Biochemist: An arginine on a helix of our target, a bacterial ferredoxin, meets both the first and third helices of a 94-residue minibinder.

The target sequence is: MPRLEVEGAGVFDVEEGKRLVLAIEEDAGVDILHRCGSYAKCTTCRVEFLEGEPEKMTKAELEVLKKRNLLGQVRLSCQVLCDHDMKVRVLMTVSSTGLDGPGPKPKPEITPEPEWVEKPGS

The binder starts as: DIMLYYRKASKVMDKHMDKVAAVFNNMNKAKRAERAFKRITREARRDFRKVLREAKKAGLLSKDLRKTIIDSFLAVRDQAKIDLKAVKIREANQ

Backbone model:
């Protein structure tokens, strides 16, 4: 089982292939934001990788991060699968932002349908 | 066709998410950012309400479509709130 460390929350064994945003919320118990419902139309599910950042990203993730000048700074946890050991810092939570909730429940599969591309500059 | 209205809501969301990014990416003045937040939120609310009214007039405003439209507006508003906070932090750090 891949190990997921969430800074400030601990280390968890998570189901292989579980969507990272769901592993953070369900396994680590962190109130991470996903305001667009995890369709890569917002950046509220931001994480910083401390270890194990994947070499690939979905095209949807790449496009929104480029558009918002966040490429190379953060990843979108809704576009990452737990298929290897990772350590992340959650950047936006219900508690830290004071919003009224995390947003619509993410589906177990990546949305939109993923098209995988290489991370630029890797 | 009800899918027309899901597509309209998606386009309105993309339009306003692009606008939020364009406005706040290089903004460093909190007072200007607060005015932009209010304008963007008002414009987004207006555009999403138009989609909602059109779907209702067509007899196609399901419970799920209504929730999708409301959630799409809230996503735009909340992204703009986050970006406004980031502008305030940038200004404070200068």
């Amino acid at each position: 089982m891949p190990r997921l460390e969430v800074e400030g929350a601990g280390v968890f064994d998570v189901e292989e292939g579980k969507r990272l945003v769901l592993a953070i919320e369900e396994d680590a118990g962190v109130d991470i934001l996903h305001r667009c419902g995890s369709y890569a139309k917002c950046t509220t599910c931001r994480v910083e990788f401390l270890e194990g950042e994947p070499e690939k990203m979905t095209k949807a993730e790449l496009e929104v991060l480029k558009k918002r000048n966040l490429l190379g700074q953060v990843r979108l946890s809704c576009q990452v699968l737990c298929d290897h050991d990772m350590k992340v810092r959650v950047l936006m939570t219900v508690s830290s932002t004071g919003l009224d909730g995390p947003g619509p429940k993410p589906k177990p599969e990546i949305t939109p349908e993923p098209e995988w591309v290489e991370k630029p500059g890797s | 066709d009800i899918m027309l209205y899901y597509r309209k809501a998606s386009k309105v969301m993309d339009k306003h998410m692009d606008k939020v990014a364009a406005v706040f990416n290089n903004m460093n003045k909190a007072k200007r950012a607060e005015r932009a937040f209010k304008r963007i939120t008002r414009e987004a609310r207006r555009d999403f309400r138009k989609v909602l009214r059109e779907a209702k007039k067509a007899g196609l405003l399901s419970k799920d479509l209504r929730k999708t439209i409301i959630d799409s507006f809230l996503a735009v508003r909340d992204q703009a709130k986050i970006d406004l906070k980031a502008v305030k932090i940038r200004e404070a750090n200068q």

How do they fit together?

Structural biologist: That arginine is target R68. Binder helix 1 lies against target K41, C42, K67 and R68, while helix 3 reaches R68 and loops including target R35, T43, L99 and P104. All structures and outcomes here are computed, with nothing measured in a lab. Each trial is compared with the reference, the best design so far.

Biochemist: The first substitution is R39K, on binder helix 2, where the arginine has no steady target contact. Summarise its effect.

Structural biologist: Predicted binding is unaltered. Lysine keeps the charge and doesn't engage the target either. The starting design remains the reference.

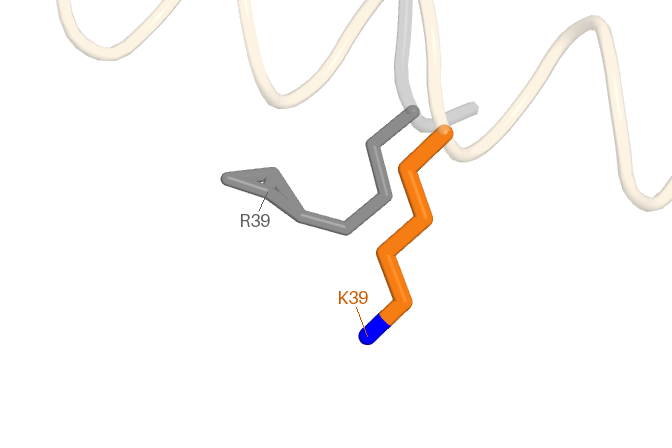
R39K, with the old side chain gray and the new one orange; target residues, blue in close-ups, are too distant to appear here. Each close-up shows one of several predicted models, with close polar atoms joined by dashes; some don't hold up in repeat predictions, and the text doesn't count them.

Biochemist: Binder K81, on helix 3, grazes target L99. Does binding go down after K81I?

Structural biologist: No, it is predicted to stay level. Isoleucine rests against L99, and binder K85 gains a hydrogen bond to the backbone of target T97. These additions bring no evident benefit, so K81 stays.

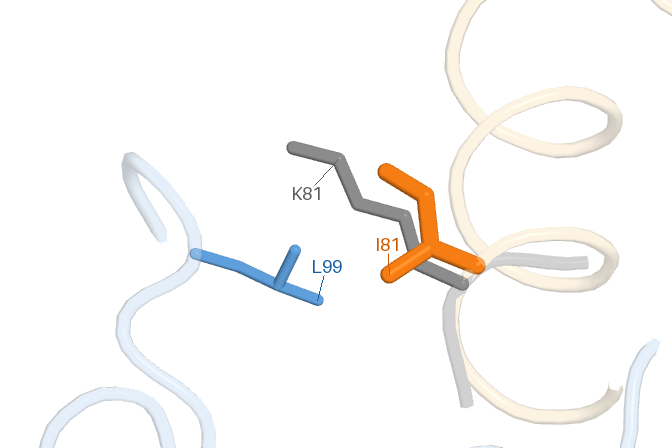
K81I beside target L99.

Biochemist: On helix 1, binder N25 hydrogen-bonds to the backbone of target K67 and lies against target R68. Does N25W make a better binder?

Structural biologist: No, a poorer one is predicted. Tryptophan loses both contacts and only brushes target N69. A small polar amide probably fits against that backbone more easily than a bulky ring.

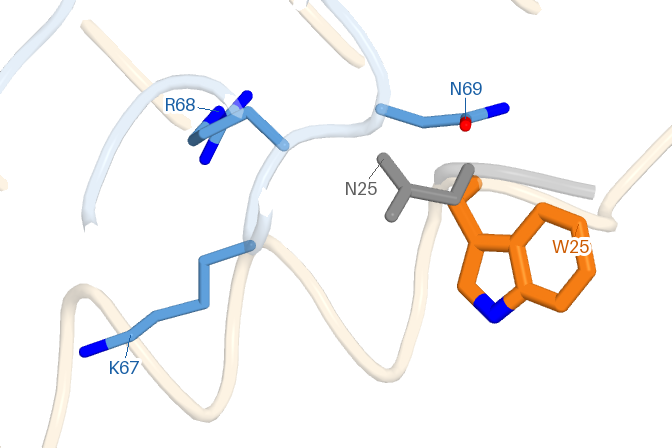
N25W with target K67, R68 and N69.

Biochemist: Binder I89, on helix 3, has no lasting contact with the target. Is it true that I89E leaves binding unaffected?

Structural biologist: Yes, essentially, in the prediction. Glutamate finds no partner there either, and I89 is retained.

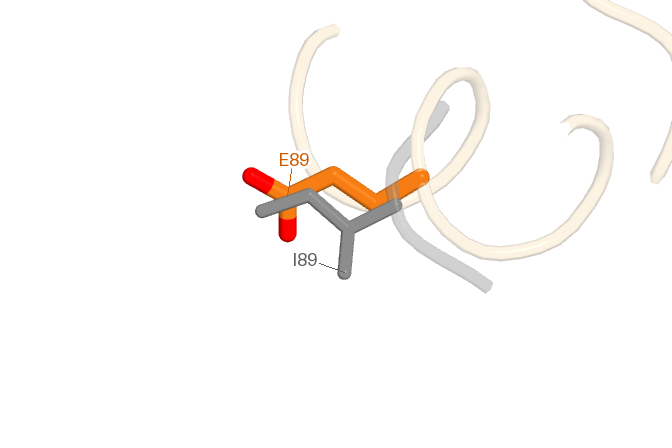
I89E, with no target residue near enough to draw.

Biochemist: E34R reverses a charge on helix 2, where the glutamate doesn't engage the target. What is the consequence?

Structural biologist: Unaltered binding is predicted. Arginine also makes no steady contact, which probably explains the tolerance. The reference stands.

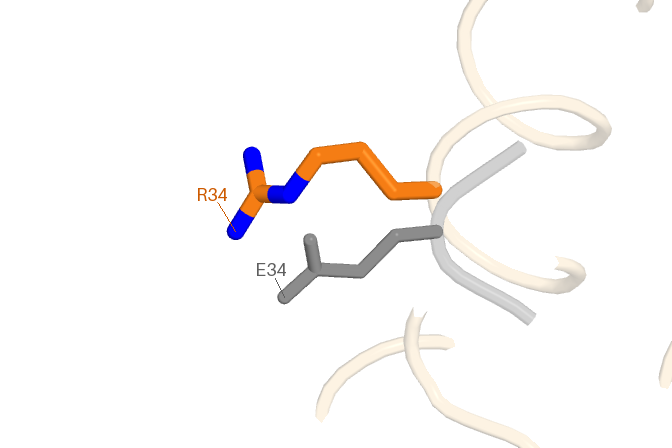
E34R, with no target residue in range.

Biochemist: Binder D83, on helix 3, forms a salt bridge with target R68. Does binding fall with D83Q?

Structural biologist: Yes, predicted binding falls sharply. The binder can no longer be placed with confidence, so I can't describe new contacts. Glutamine is longer and neutral, and losing the charge pair is a likely cause.

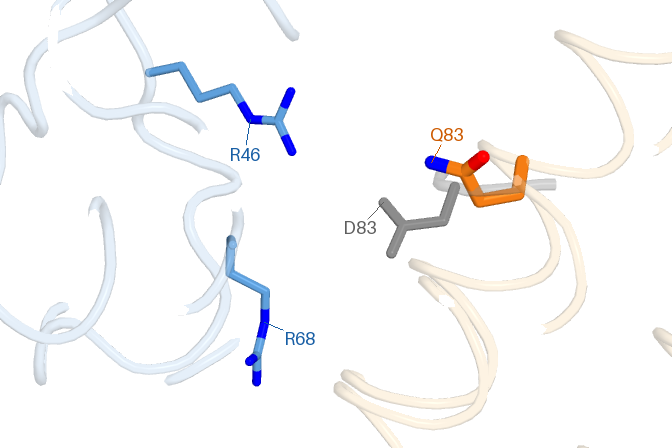
D83Q with target R46 and R68.

Biochemist: Binder D71, earlier on helix 3, sits against target P104. Is D71H better than the reference?

Structural biologist: No, they're predicted to be on par. Histidine keeps the proline contact, suggesting that a negative charge is dispensable here. D71 stays.

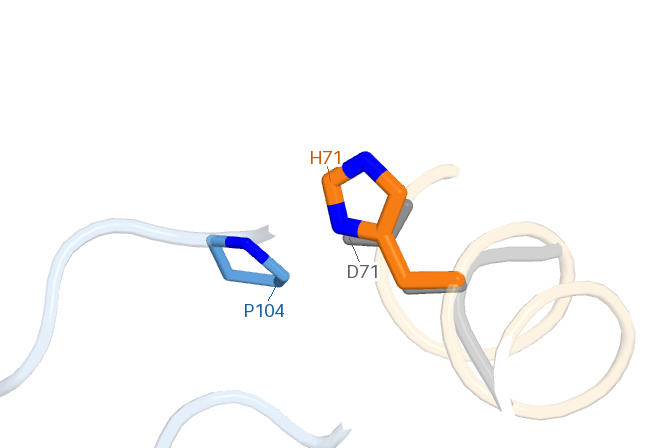
D71H beside target P104.

Biochemist: Would D71V, replacing that same aspartate against target P104, leave binding unaffected?

Structural biologist: No, it is expected to drop. Valine still touches P104, but binder N25 loses its hydrogen bond to target K67, and binder I82 loses contact with target T44. A like-charge approach between binder D78 and target D100 also disappears, evidently without compensating. Valine branches close to the backbone and may shift how the binder sits.

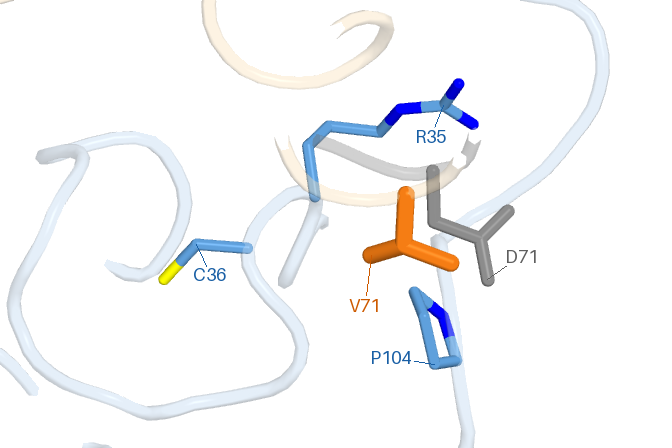
D71V with target R35, C36 and P104.

Biochemist: D83W puts tryptophan in place of the aspartate paired with target R68. Sum up the result.

Structural biologist: Greatly reduced predicted binding, with no reliable arrangement of the complex. Bulk may contribute, but the feature shared with glutamine is the missing negative charge.

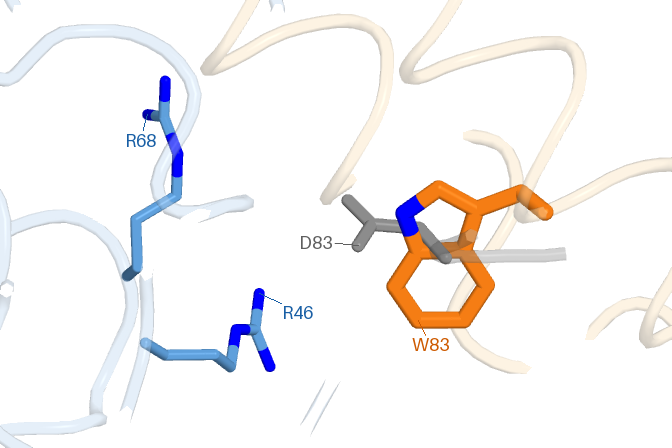
D83W with target R46 and R68.

Biochemist: Binder A86, on helix 3, makes no steady contact. Does A86E lower binding?

Structural biologist: No, predicted binding goes up instead. Glutamate forms a salt bridge with target R46, apparently supplying the reach and charge that alanine lacks. The same residue at binder position 89 finds no partner, so placement seems to matter. This design becomes the reference.

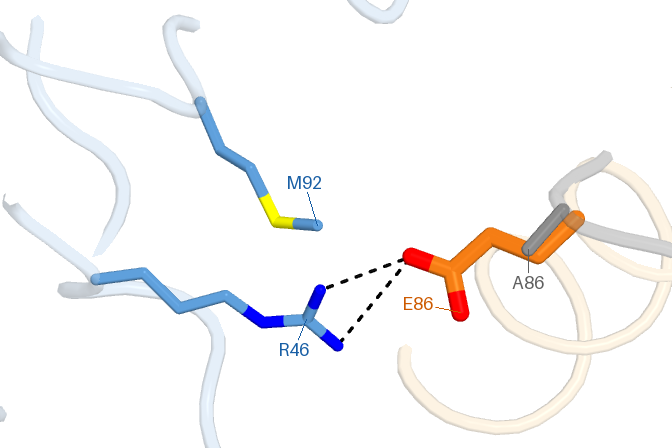
A86E with target R46 and M92.

Biochemist: With binder E86 in place, D83Y swaps the aspartate bridging to target R68 for tyrosine. Is that a better binder?

Structural biologist: No, it is predicted to be far poorer, and its position on the target is uncertain. It seems that neither tyrosine's hydroxyl nor the added bridge to target R46 can stand in for this carboxylate.

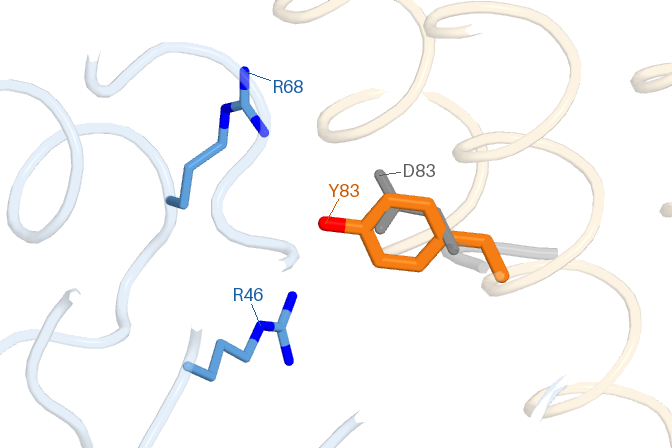
D83Y with target R46 and R68.

Biochemist: Binder V20, on helix 1, just brushes target R68. Is binding unaffected by V20L?

Structural biologist: No, it is predicted to rise. Leucine itself still only grazes R68, but binder N25 regains a contact with that arginine seen in the starting design. Leucine favors helices more than valine does and may settle this stretch, though the contacts don't establish that. The reference now carries V20L+A86E.

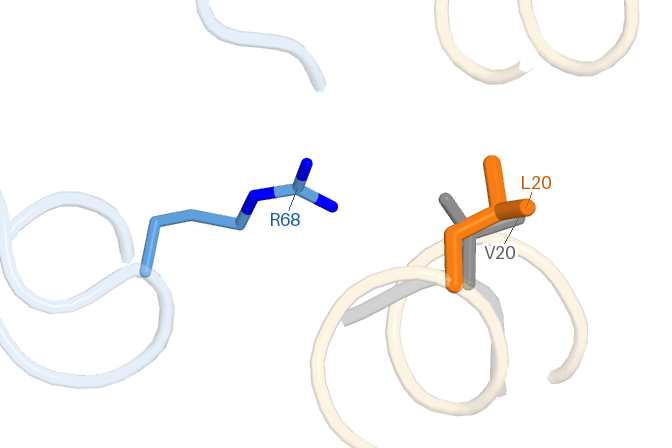
V20L beside target R68.

Biochemist: Binder M13, on helix 1, rests against target K41. What does M13I do to binding?

Structural biologist: It leaves predicted binding unaltered. Isoleucine keeps the contact, so either hydrophobic side chain seems to suit the lysine's carbon chain. M13 stays.

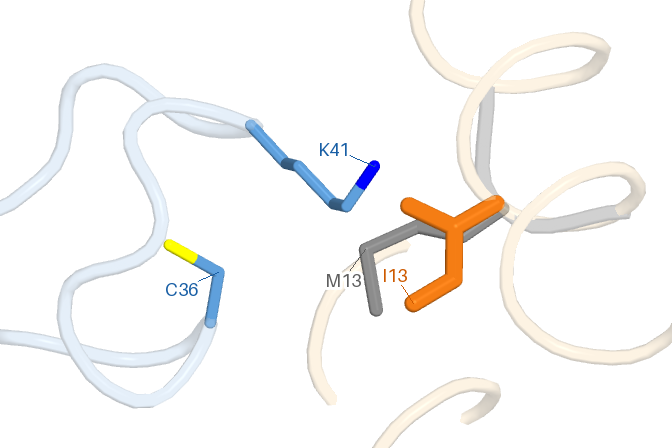
M13I with target C36 and K41.

Biochemist: Binder F24, also on helix 1, has no consistent target contact. Does binding decline with F24I?

Structural biologist: No, it holds level in the prediction. Isoleucine lightly touches target R68. Binder A21 and N25 lose their contacts with R68, while N25 gains a hydrogen bond to target N69. Those shifts may cancel out, and F24 is retained.

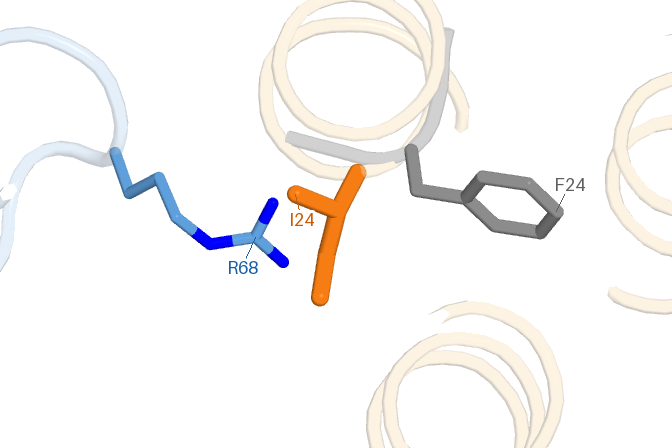
F24I beside target R68.

Biochemist: On helix 1, binder S10 hydrogen-bonds to target K41. Does S10D beat the reference?

Structural biologist: No, they're computed to be on par. Aspartate makes a salt bridge with K41, but binder D14 already pairs with that lysine, so another acid may add little. S10 stays.

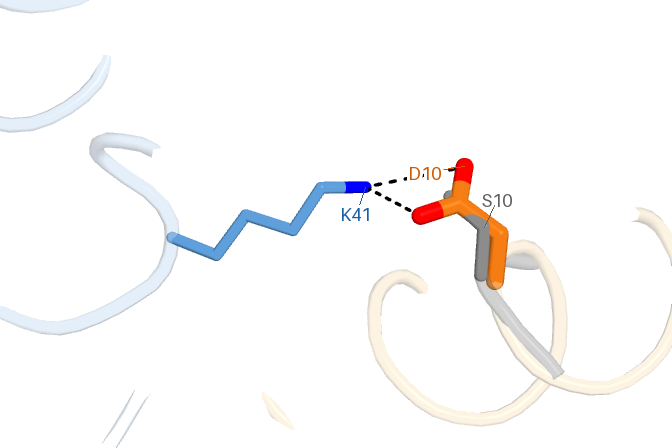
S10D beside target K41.

Biochemist: E86A restores alanine where the binder's glutamate pairs with target R46. Would binding stay the same?

Structural biologist: No, a large drop is predicted. The bridge disappears, as does the contact between binder N25 and target R68, although the backbone of binder M17 gains a hydrogen bond to R68. This suggests that the bridge matters even with binder L20 present, and E86 stays.

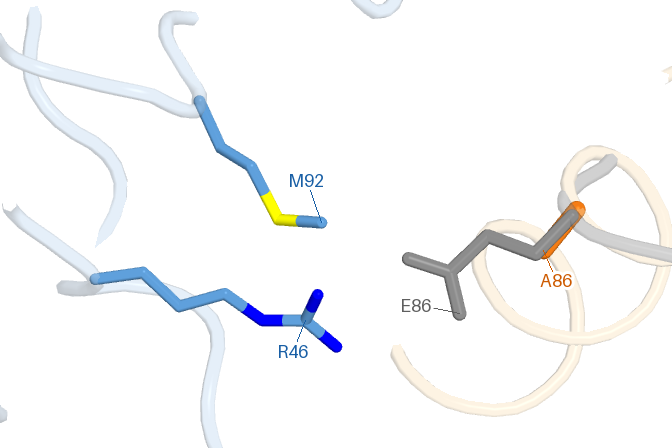
E86A with target R46 and M92.

Biochemist: Binder M3, near the start of helix 1, doesn't engage the target. Summarise the effect of M3N.

Structural biologist: No real change in predicted binding. Asparagine also stays out of the interface, and the substitution isn't kept.

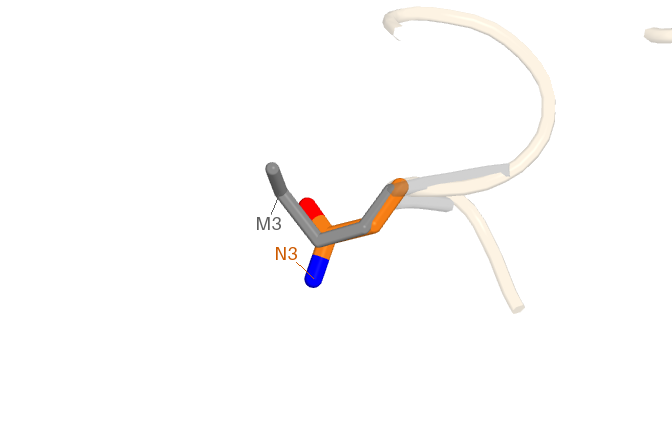
M3N, with no target residue close enough to show.

Biochemist: R39K comes up again on the current reference, where that helix 2 arginine still lacks a target partner. Does binding go down?

Structural biologist: No, it is expected to stay level. Lysine again makes no steady contact, and R39 remains.

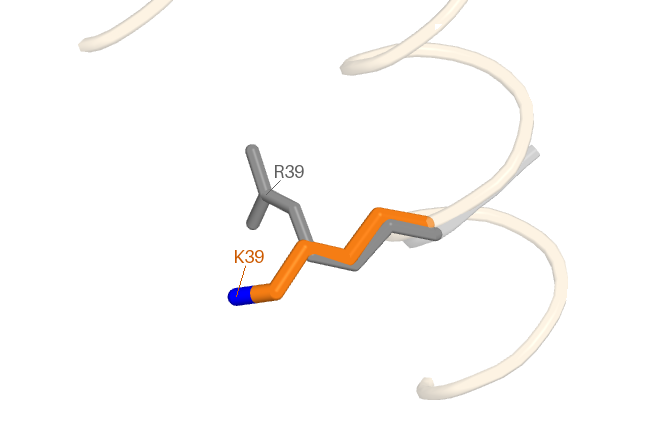
R39K, with the target too distant to draw.

Biochemist: Binder A21, on helix 1, sits against target R68. Is the A21E version better?

Structural biologist: No, it is predicted to be much poorer. Glutamate lies against target K67 and R68 without forming a salt bridge to either. Packing is lost between binder M17 and target K41, binder D18 and target K67, and binder N25 and target R68, although the M17 backbone gains a hydrogen bond to R68. The larger side chain probably displaces helix 1, despite its complementary charge.

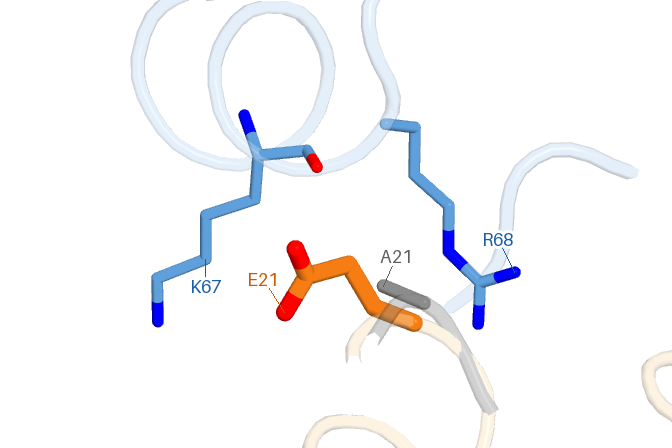
A21E with target K67 and R68.

Biochemist: Which design is best overall?

Structural biologist: V20L+A86E, which is predicted to bind far better than the start and has a confidently modelled interface. Its sequence is: DIMLYYRKASKVMDKHMDKLAAVFNNMNKAKRAERAFKRITREARRDFRKVLREAKKAGLLSKDLRKTIIDSFLAVRDQAKIDLKEVKIREANQ

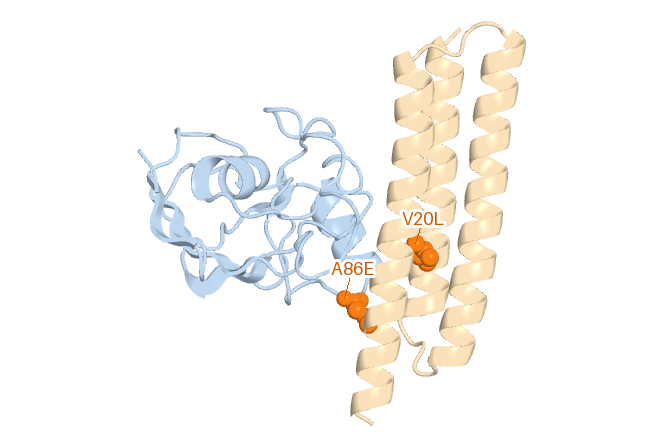
The final complex, with the target pale blue, the binder pale orange and the side chains of V20L+A86E as orange spheres.

Biochemist: What does this target want from a binder?

Structural biologist: The predictions favor well-placed acids on helix 3: binder D83 facing target R68, and binder E86 facing target R46. On helix 1 they favor leucine over valine at 20, a small alanine at 21, and asparagine at 25 to meet the backbone of target K67.

Other modelled contacts go untested by substitution. Binder D14, D18, R77 and D78 pair with target K41, K67, D100 and R35, respectively, and binder Q79 hydrogen-bonds to target T43. The binder's M17, A75 and I82 supply nonpolar packing.

The predictions argue against neutral replacements for the acids at binder positions 83 and 86, and against glutamate at 21, tryptophan at 25 and valine at 71. Substitutions away from the interface change little. On this positively charged site, they favor an added acid where it has room and reaches a basic residue that lacks a partner.